# Reading a nanobody interface with a YdhG-like protein

The starting design is a nanobody that sits on its target, a YdhG-like domain-containing protein from Aurantimicrobium, mainly through CDR3.

Target sequence: MNDVVKYNEGSDPTNRPVIDFLFEEFQQALPTATFKVWHGAPVFFLEDIPVVGYQDHKHGVKVLFWSGKDFSEPGLLGIGKHRAAGITYTEVDAINVEDLRRYLRLSSEIIWDYRQLRSQN

Starting nanobody: QVQLVESGGGLVRTGGSLRLSCAASGSDSDFYGHKWYRQAPGLQREWIATIDGGSGVYYASSVEGRFTGSRENEETVYLYLNNLEPEDTAVYYCEVLDEDFIDKYWGQGTQVTVSS

Co-folded model of the target and the binder:
């Protein structure tokens, strides 16, 4: 069993519908991505580069796009000190699906390879 | 600049207990989670516990049931070491991870020595 499937099955019941929806949407938008639990959260990778992930959190499901600051999307808030940005979803019925699908498309087109930070040393 | 301080190590007898602490500060971003590692003389560094940014606490089988991790806040975690044995003698390290999983920070470690 894939570790992301186990993570999703073990998630908070309140967040489970959002998590199941996001997992399906991510797979459809990123059909060539691999995915695994990375640092305790489901993360999707293109060519071993993390592009999008989600986390079961007490206040909702937190979604992070590793290049999200570069999307020019006012609905995403910066996370961390590099290029990541994200959004928290609390109910599946409140998800703006057109925005989500646009973010996912952008995450496949605008890719930030964080591993380049290591080579600059 | 991130500053990370492990503390609480020392010399104890077999069966004794210690509380280690790990405090991180000075980052421009929130921290996601903390991991505890230890390195005994002549051995490789060993993961022993993870206290993630959510509610999860996970342990290596070698310490499960004896060690307990807890989170005070986003910057500070504890590792309670109970029923210590000489084999637990090691330098204990804390690792913190930024919220985007990219930058990792380590402290200098805190020595735990368990005498028979």
């Amino acid at each position: 069993m894939n570790d992301v499937v186990k993570y999703n099955e073990g998630s908070d019941p309140t967040n489970r519908p959002v998590i199941d929806f996001l997992f399906e949407e991510f797979q459809q938008a990123l059909p060539t991505a691999t995915f695994k639990v990375w640092h305790g959260a489901p993360v999707f990778f293109l060519e071993d580069i993390p592009v999008v992930g989600y986390q079961d959190h007490k206040h909702g499901v937190k979604v992070l796009f590793w290049s999200g600051k570069d999307f020019s999307e006012p609905g995403l808030l910066g996370i961390g000190k590099h290029r990541a940005a994200g959004i928290t979803y609390t109910e599946v019925d409140a998800i703006n699906v057109e925005d989500l699908r646009r973010y996912l498309r952008l995450s496949s087109e605008i890719i930030w390879d964080y591993r380049q930070l290591r080579s600059q040393n | 600049q991130v500053q990370l301080v492990e503390s609480g190590g020392g010399l104890v007898r077999t069966g004794g207990s210690l509380r280690l602490s790990c405090a991180a500060s000075g980052s421009d971003s929130d921290f996601y989670g903390h991991k505890w590692y230890r390195q005994a003389p002549g051995l490789q560094r060993e993961w022993i516990a993870t206290i993630d940014g959510g509610s999860g606490v996970y342990y290596a089988s070698s310490v499960e049931g004896r060690f307990t991790g807890s989170r005070e806040n986003e910057e500070t975690v504890y590792l309670y070491l109970n029923n210590l044995e000489p084999e637990d003698t090691a330098v204990y390290y804390c690792e913190v991870l930024d919220e985007d999983f990219i930058d990792k920070y380590w402290g200098q470690g805190t020595q735990v020595t368990v005498s028979s």

Numbering runs sequentially along each chain, not by an antibody scheme. The structures here are models, so every effect on binding is a prediction rather than a measurement.

In CDR3, Phe101 lies against target Trp38, His39, Ala41 and Trp66, with Leu97 also on His39 and Ile102 on target His82, Trp112 and Tyr114. Binder Glu99 and Asp103 form salt bridges with target Lys62 and Lys81, respectively. From CDR1, Tyr32 reaches target His39 and Gln55.

## Gly56 to Arg

Changing Gly56 to Arg in CDR2 makes predicted affinity rise. Glycine has no lasting contact, whereas arginine lies along target Tyr7, hydrogen-bonds to its backbone and pairs with target Asp56. A long, positive side chain seems to suit this aromatic and acidic patch. Binder Lys35 also gains a hydrogen bond to target His39. This mutant becomes the working design.

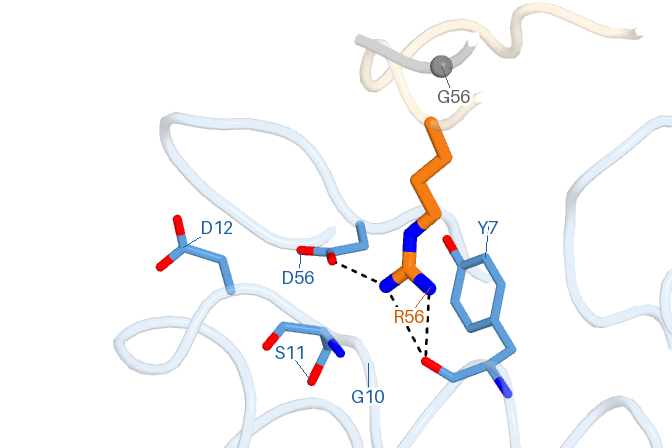
Gly56 to Arg near target Tyr7 and Asp56, with the old residue gray, the new orange and target residues blue. Here and below, any dashes link polar atoms that lie close in one sampled model; the text counts only contacts that most of the models share.

## Leu97 to Ile, Asp100 to Ser, Lys104 to Met

With these CDR3 edits, computed binding goes down. Ile97 still meets target His39, Ser100 keeps the backbone hydrogen bond to target Trp66, and Met104 only grazes His39, as lysine did. The contacts do not explain the loss, and the edits are dropped.

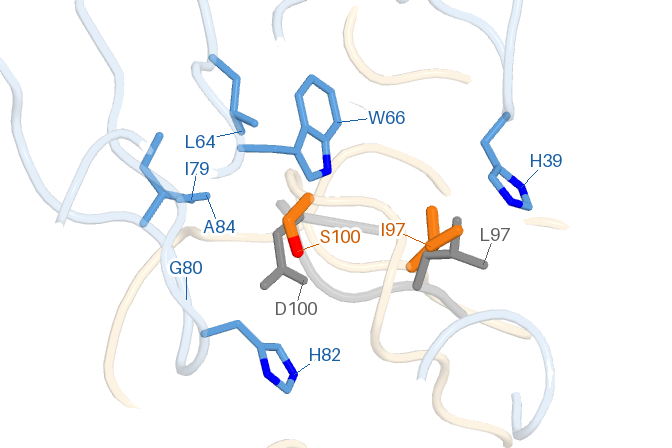
Asp100 to Ser and Leu97 to Ile, with target His39 and Trp66.

## Gly53 to Ser, Asp100 to Tyr

The modelled interface deteriorates sharply with this pair. Ser53 in CDR2 bonds to the backbone of target Asp56 and leans on target His57. Tyr100 trades a backbone bond to target Trp66 for packing against Trp66, His82, Ala84 and Tyr114 and other backbone bonds. But the pose shifts, and binder Ile102 and Asp103 lose interactions with target His82. The added bulk may fit only by displacing the nanobody. Neither edit is kept.

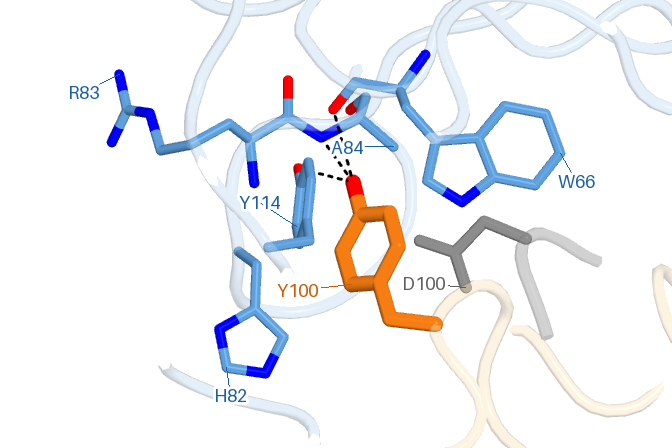
Asp100 to Tyr among target Trp66, His82 and Tyr114, with the old binder laid onto the new pose.

## Gly33 to Ala, Tyr58 to Phe, Leu97 to Val

Together these edits are expected to enhance affinity. In CDR2, Tyr58 only skims target Tyr7 and Gly40, while Phe58 rests against both, perhaps settling closer without the hydroxyl. Ala33 brushes target His39, and Val97 preserves leucine's contact with it. No single edit can take the credit, and all three enter the working design.

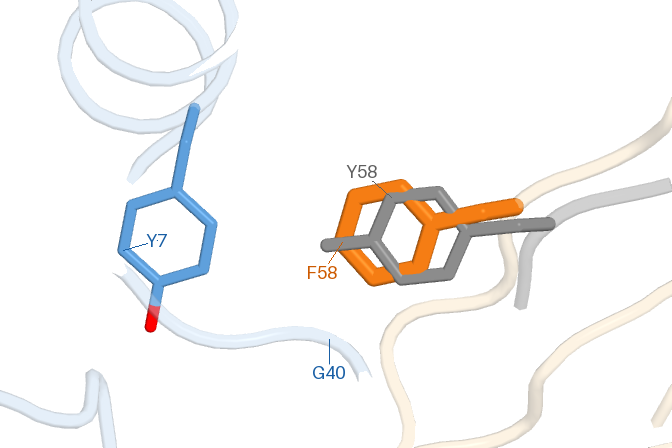
Tyr58 to Phe beside target Tyr7 and Gly40.

## Tyr32 to Leu

Predicted affinity decreases when Tyr32 becomes Leu. The CDR1 ring now covers target Ala41 and Gln55, but leucine makes only glancing contact with target His39 and Gln55. Losing that flat surface probably outweighs a new salt bridge from binder Asp30 to target Lys62. Tyrosine stays.

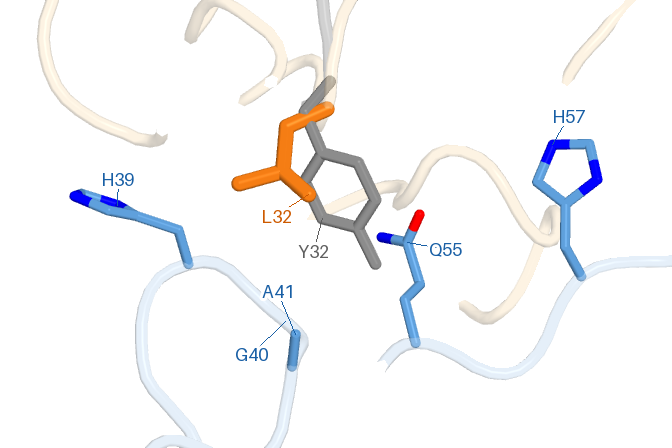
Tyr32 to Leu near target His39, Ala41 and Gln55.

## Asp52 to Ser, Ser55 to Gly

The modelled interface improves with these CDR2 edits, and both are carried forward. Ser52 sits on target Gly40 as aspartate did, and position 55 has no stable contact either way. The differences lie largely in CDR1: Asp30 engages target Lys62 and His57, and Phe31 reaches target Gly53, while Tyr32 gives up its packing. Smaller, uncharged residues may let the neighbouring loops reseat.

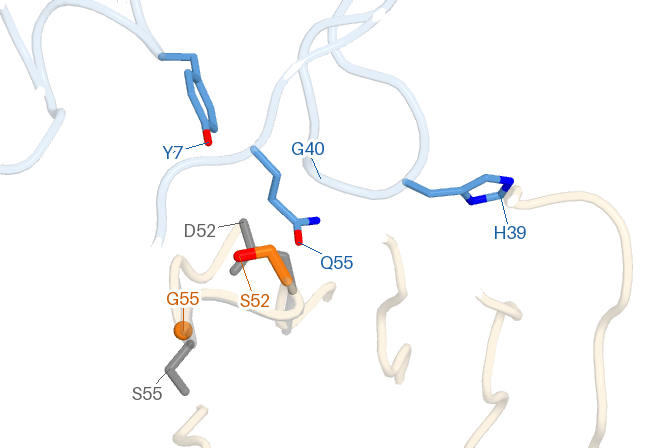
Asp52 to Ser and Ser55 to Gly, near target His39 and Gly40.

## Gly54 to Ala

Replacing Gly54 with Ala is expected to reduce affinity. Glycine skims target Gln55, Asp56 and His57; alanine presses on His57, and binder Asp30 and Phe31 lose their recent contacts. This CDR2 turn may need glycine's flexibility or its close approach, and the working design retains it.

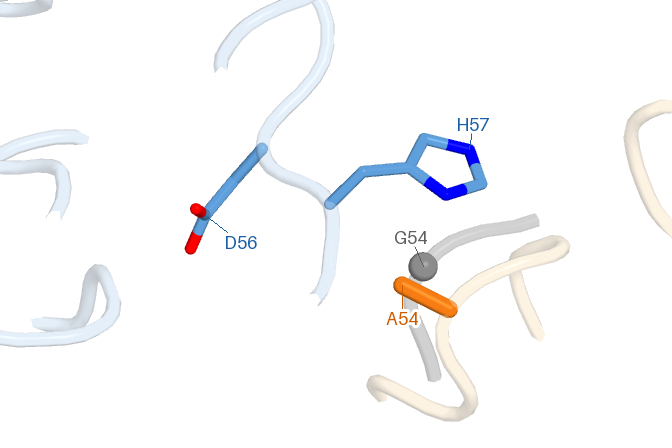
Gly54 to Ala beside target Asp56 and His57.

## Asp30 to Leu, Arg56 to Gln, Phe58 to Val

Computed binding goes down for this mutant, which is set aside. Leu30 finds target Leu64 and Ile79 but cannot form the salt bridge to target Lys62. Gln56 keeps the interactions with target Tyr7 without pairing with target Asp56. Val58 falls short of target Tyr7, Val37 and Gly40, which phenylalanine covers. Any of these losses could matter.

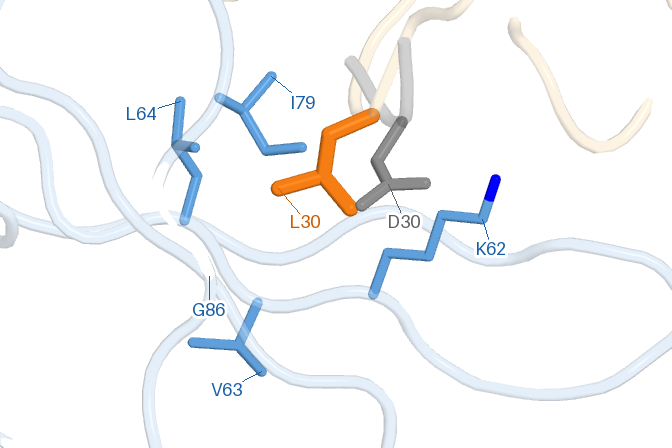
Asp30 to Leu among target Lys62, Leu64 and Ile79.

## Thr50 to Asn, Val97 to Pro

Predicted affinity falls steeply with these edits, so both are discarded. Thr50 in CDR2 rests on target His39, whereas Asn50 only brushes target Gly40. Pro97 still touches His39, though proline restricts the backbone and could distort the base of CDR3. Binder Phe31 also leaves target Gly53, Tyr54 and Trp66.

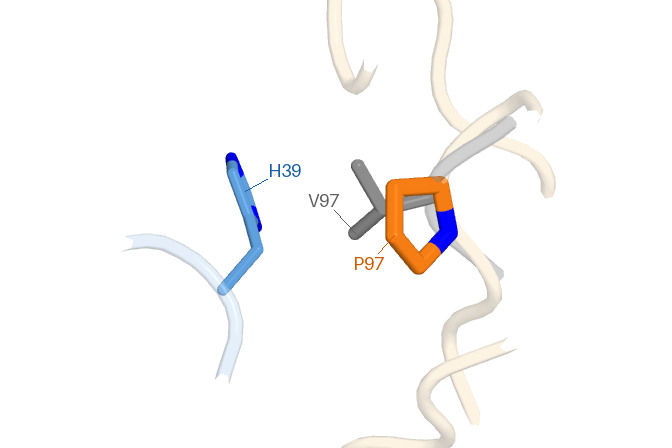
Val97 to Pro next to target His39.

## Gly53 to Leu

Putting Leu in place of Gly53 makes the modelled interface deteriorate. Leucine turns a faint contact with target His57 into a firm one, and binder Tyr32 regains packing, but binder Asp30 loses target His57 and Lys62. As in the mutant containing Ser53, a side chain here seems to crowd His57. Glycine remains.

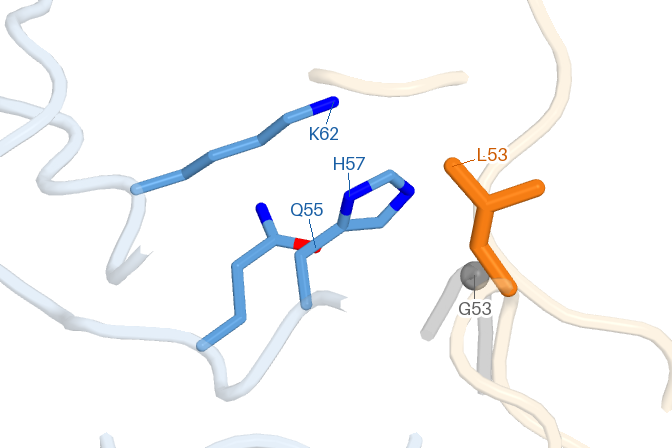
Gly53 to Leu near target Gln55, His57 and Lys62.

## Asp30 to Tyr, Tyr32 to Leu, Ile102 to Arg

This combination is expected to reduce affinity greatly and is not kept. Tyr30 touches target Lys62 and Ile79 without a salt bridge, and Leu32 retains the backbone bond to target Gln55. Ile102 nestles among target His82, Tyr114, Leu117 and Arg118, but Arg102 keeps only Leu117. A positive charge plausibly fits poorly on this partly hydrophobic patch beside another arginine, although that edit is not isolated.

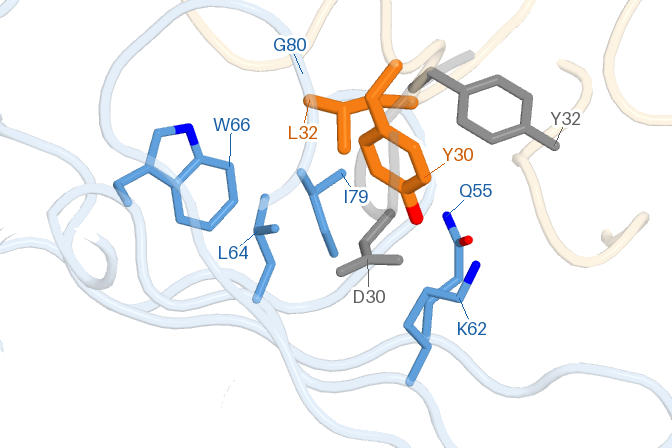
Asp30 to Tyr and Tyr32 to Leu near target Gln55, Lys62 and Ile79, with the old binder laid onto the new pose.

## Gly54 to Asn, Phe101 to Gln

Predicted affinity decreases markedly with this pair, and the working design is unchanged. Asn54 bonds to the backbone of target Asp56 and, like alanine, presses on target His57. Gln101 still reaches target Trp38, His39 and Trp66 but loses Ala41. A polar amide is probably a poor substitute for a ring among these aromatics, though both edits may contribute.

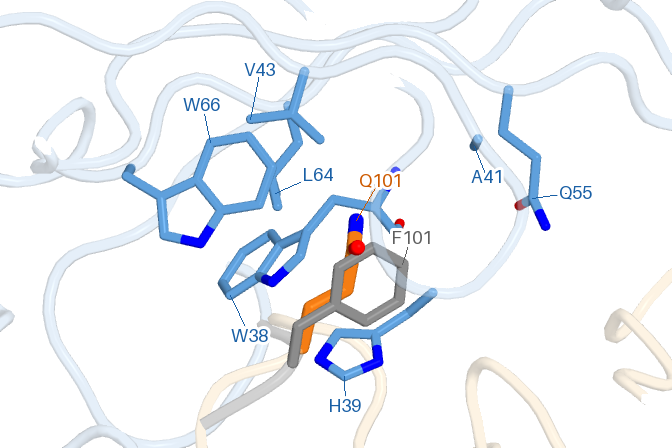
Phe101 to Gln among target Trp38, His39, Ala41 and Trp66.

## Ser52 to Tyr

Computed binding goes far down when Ser52 becomes Tyr. Both residues contact target Gly40, but with tyrosine the pose moves and binder Phe31 comes off target Gly53 and Tyr54. There appears to be too little room for a ring, so serine stays.

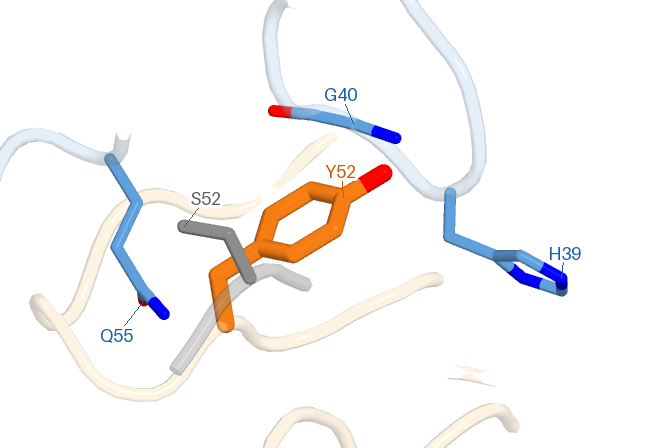
Ser52 to Tyr near target His39, Gly40 and Gln55.

## Arg56 to Met

With Met replacing Arg56, predicted affinity falls. Methionine lies against target Tyr7, Ser11 and Asp56 but supplies neither the hydrogen bond to the Tyr7 backbone nor the salt bridge. Length alone seems insufficient, and the Gln56 mutant also lacks the charge. Arginine is retained.

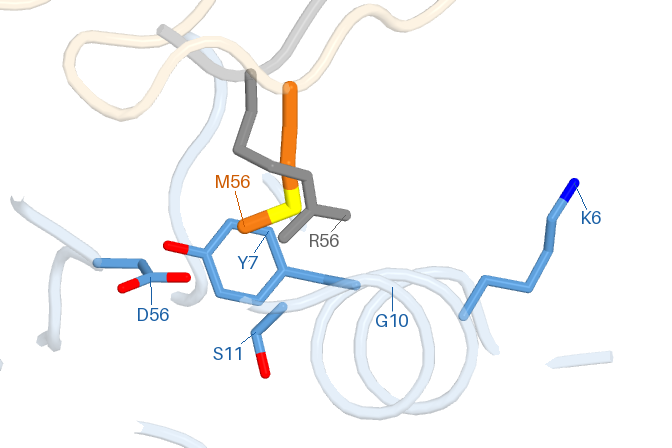
Arg56 to Met beside target Tyr7, Ser11 and Asp56.

## Ser29 to Phe, Tyr32 to Trp, Asp98 to Ser

Predicted affinity increases with these edits, which join the working design. None of the new side chains holds a steady target contact, and position 32 loses its backbone bond to target Gln55, so any benefit is presumably indirect. Binder Phe31 moves onto target His57, Glu99 pairs with target Lys62 in place of Asp30, and Asp103 bonds to target His82. Asp30's contacts are thus dispensable here, and their loss may not explain the earlier declines.

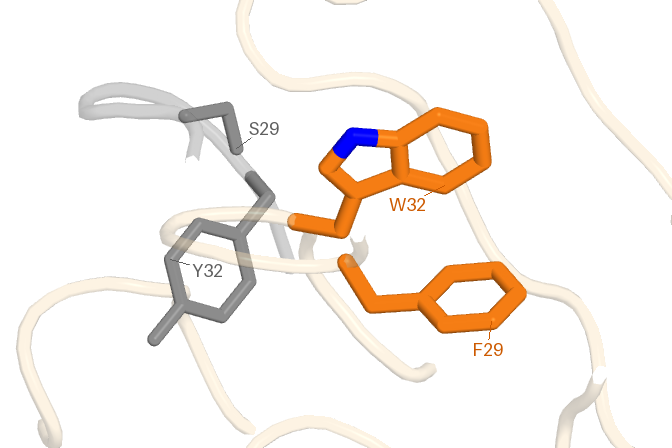
Tyr32 to Trp and Ser29 to Phe, with no target residue close enough to draw.

## Ser52 to Lys, Arg56 to His, Asp100 to Asn

The modelled interface deteriorates severely with this set. The mutant cannot be placed reliably, so its contacts cannot be read. Lysine may crowd target Gly40 and histidine may miss target Asp56, but these are inferences from other mutants. The edits are dropped.

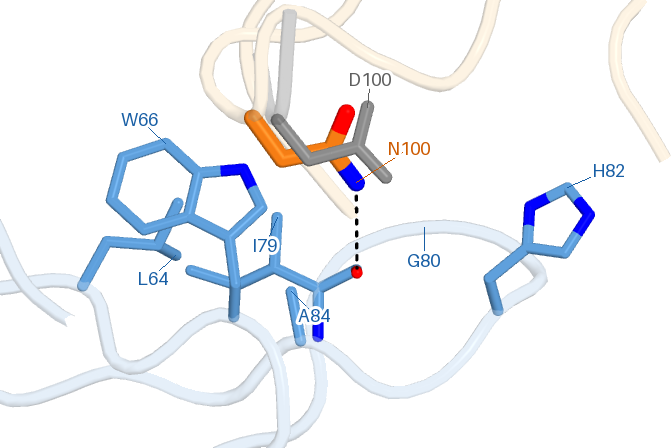
Asp100 to Asn, with target Trp66, Ile79 and His82.

## What the target wants

The best design overall carries Phe29, Trp32, Ala33, Ser52, Gly55, Arg56, Phe58, Val97 and Ser98. Its interface is confidently modelled, and its predicted binding is far better than at the start.

Final nanobody: QVQLVESGGGLVRTGGSLRLSCAASGSDFDFWAHKWYRQAPGLQREWIATISGGGRVFYASSVEGRFTGSRENEETVYLYLNNLEPEDTAVYYCEVVSEDFIDKYWGQGTQVTVSS

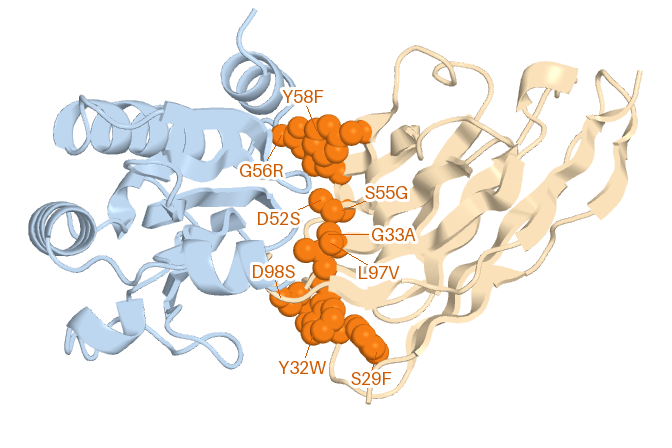
The final complex, with the target pale blue, the binder pale orange and side chains that differ from the start as orange spheres.

The predictions favor a CDR3 with aromatic Phe101 among target Trp38, His39, Ala41, Val43 and Trp66, and hydrophobic Ile102 against target His82, Tyr114, Leu117 and Arg118. Acidic Glu99 and Asp103 meet target Lys62 and Lys81, while Asp100 bonds through its backbone to target Trp66. Binder Lys35 and Val97 hold target His39, and Phe31 covers target His57 and Lys62.

In CDR2, they favor a long, positive side chain at 56, spanning target Tyr7 and Asp56, and a ring at 58 over target Tyr7, Val37 and Gly40. The intervening turn does best small, with serine at 52 and glycine at 53 and 54.

The models argue against bulk in that turn, losing the charge at 56, and leucine at 32. Less certainly, since these edits come in groups, they disfavor proline at 97, replacing Asp100, and polar residues at 101 or 102. Extra local contacts repeatedly accompany weaker predicted binding, so each needs weighing against how the whole nanobody sits.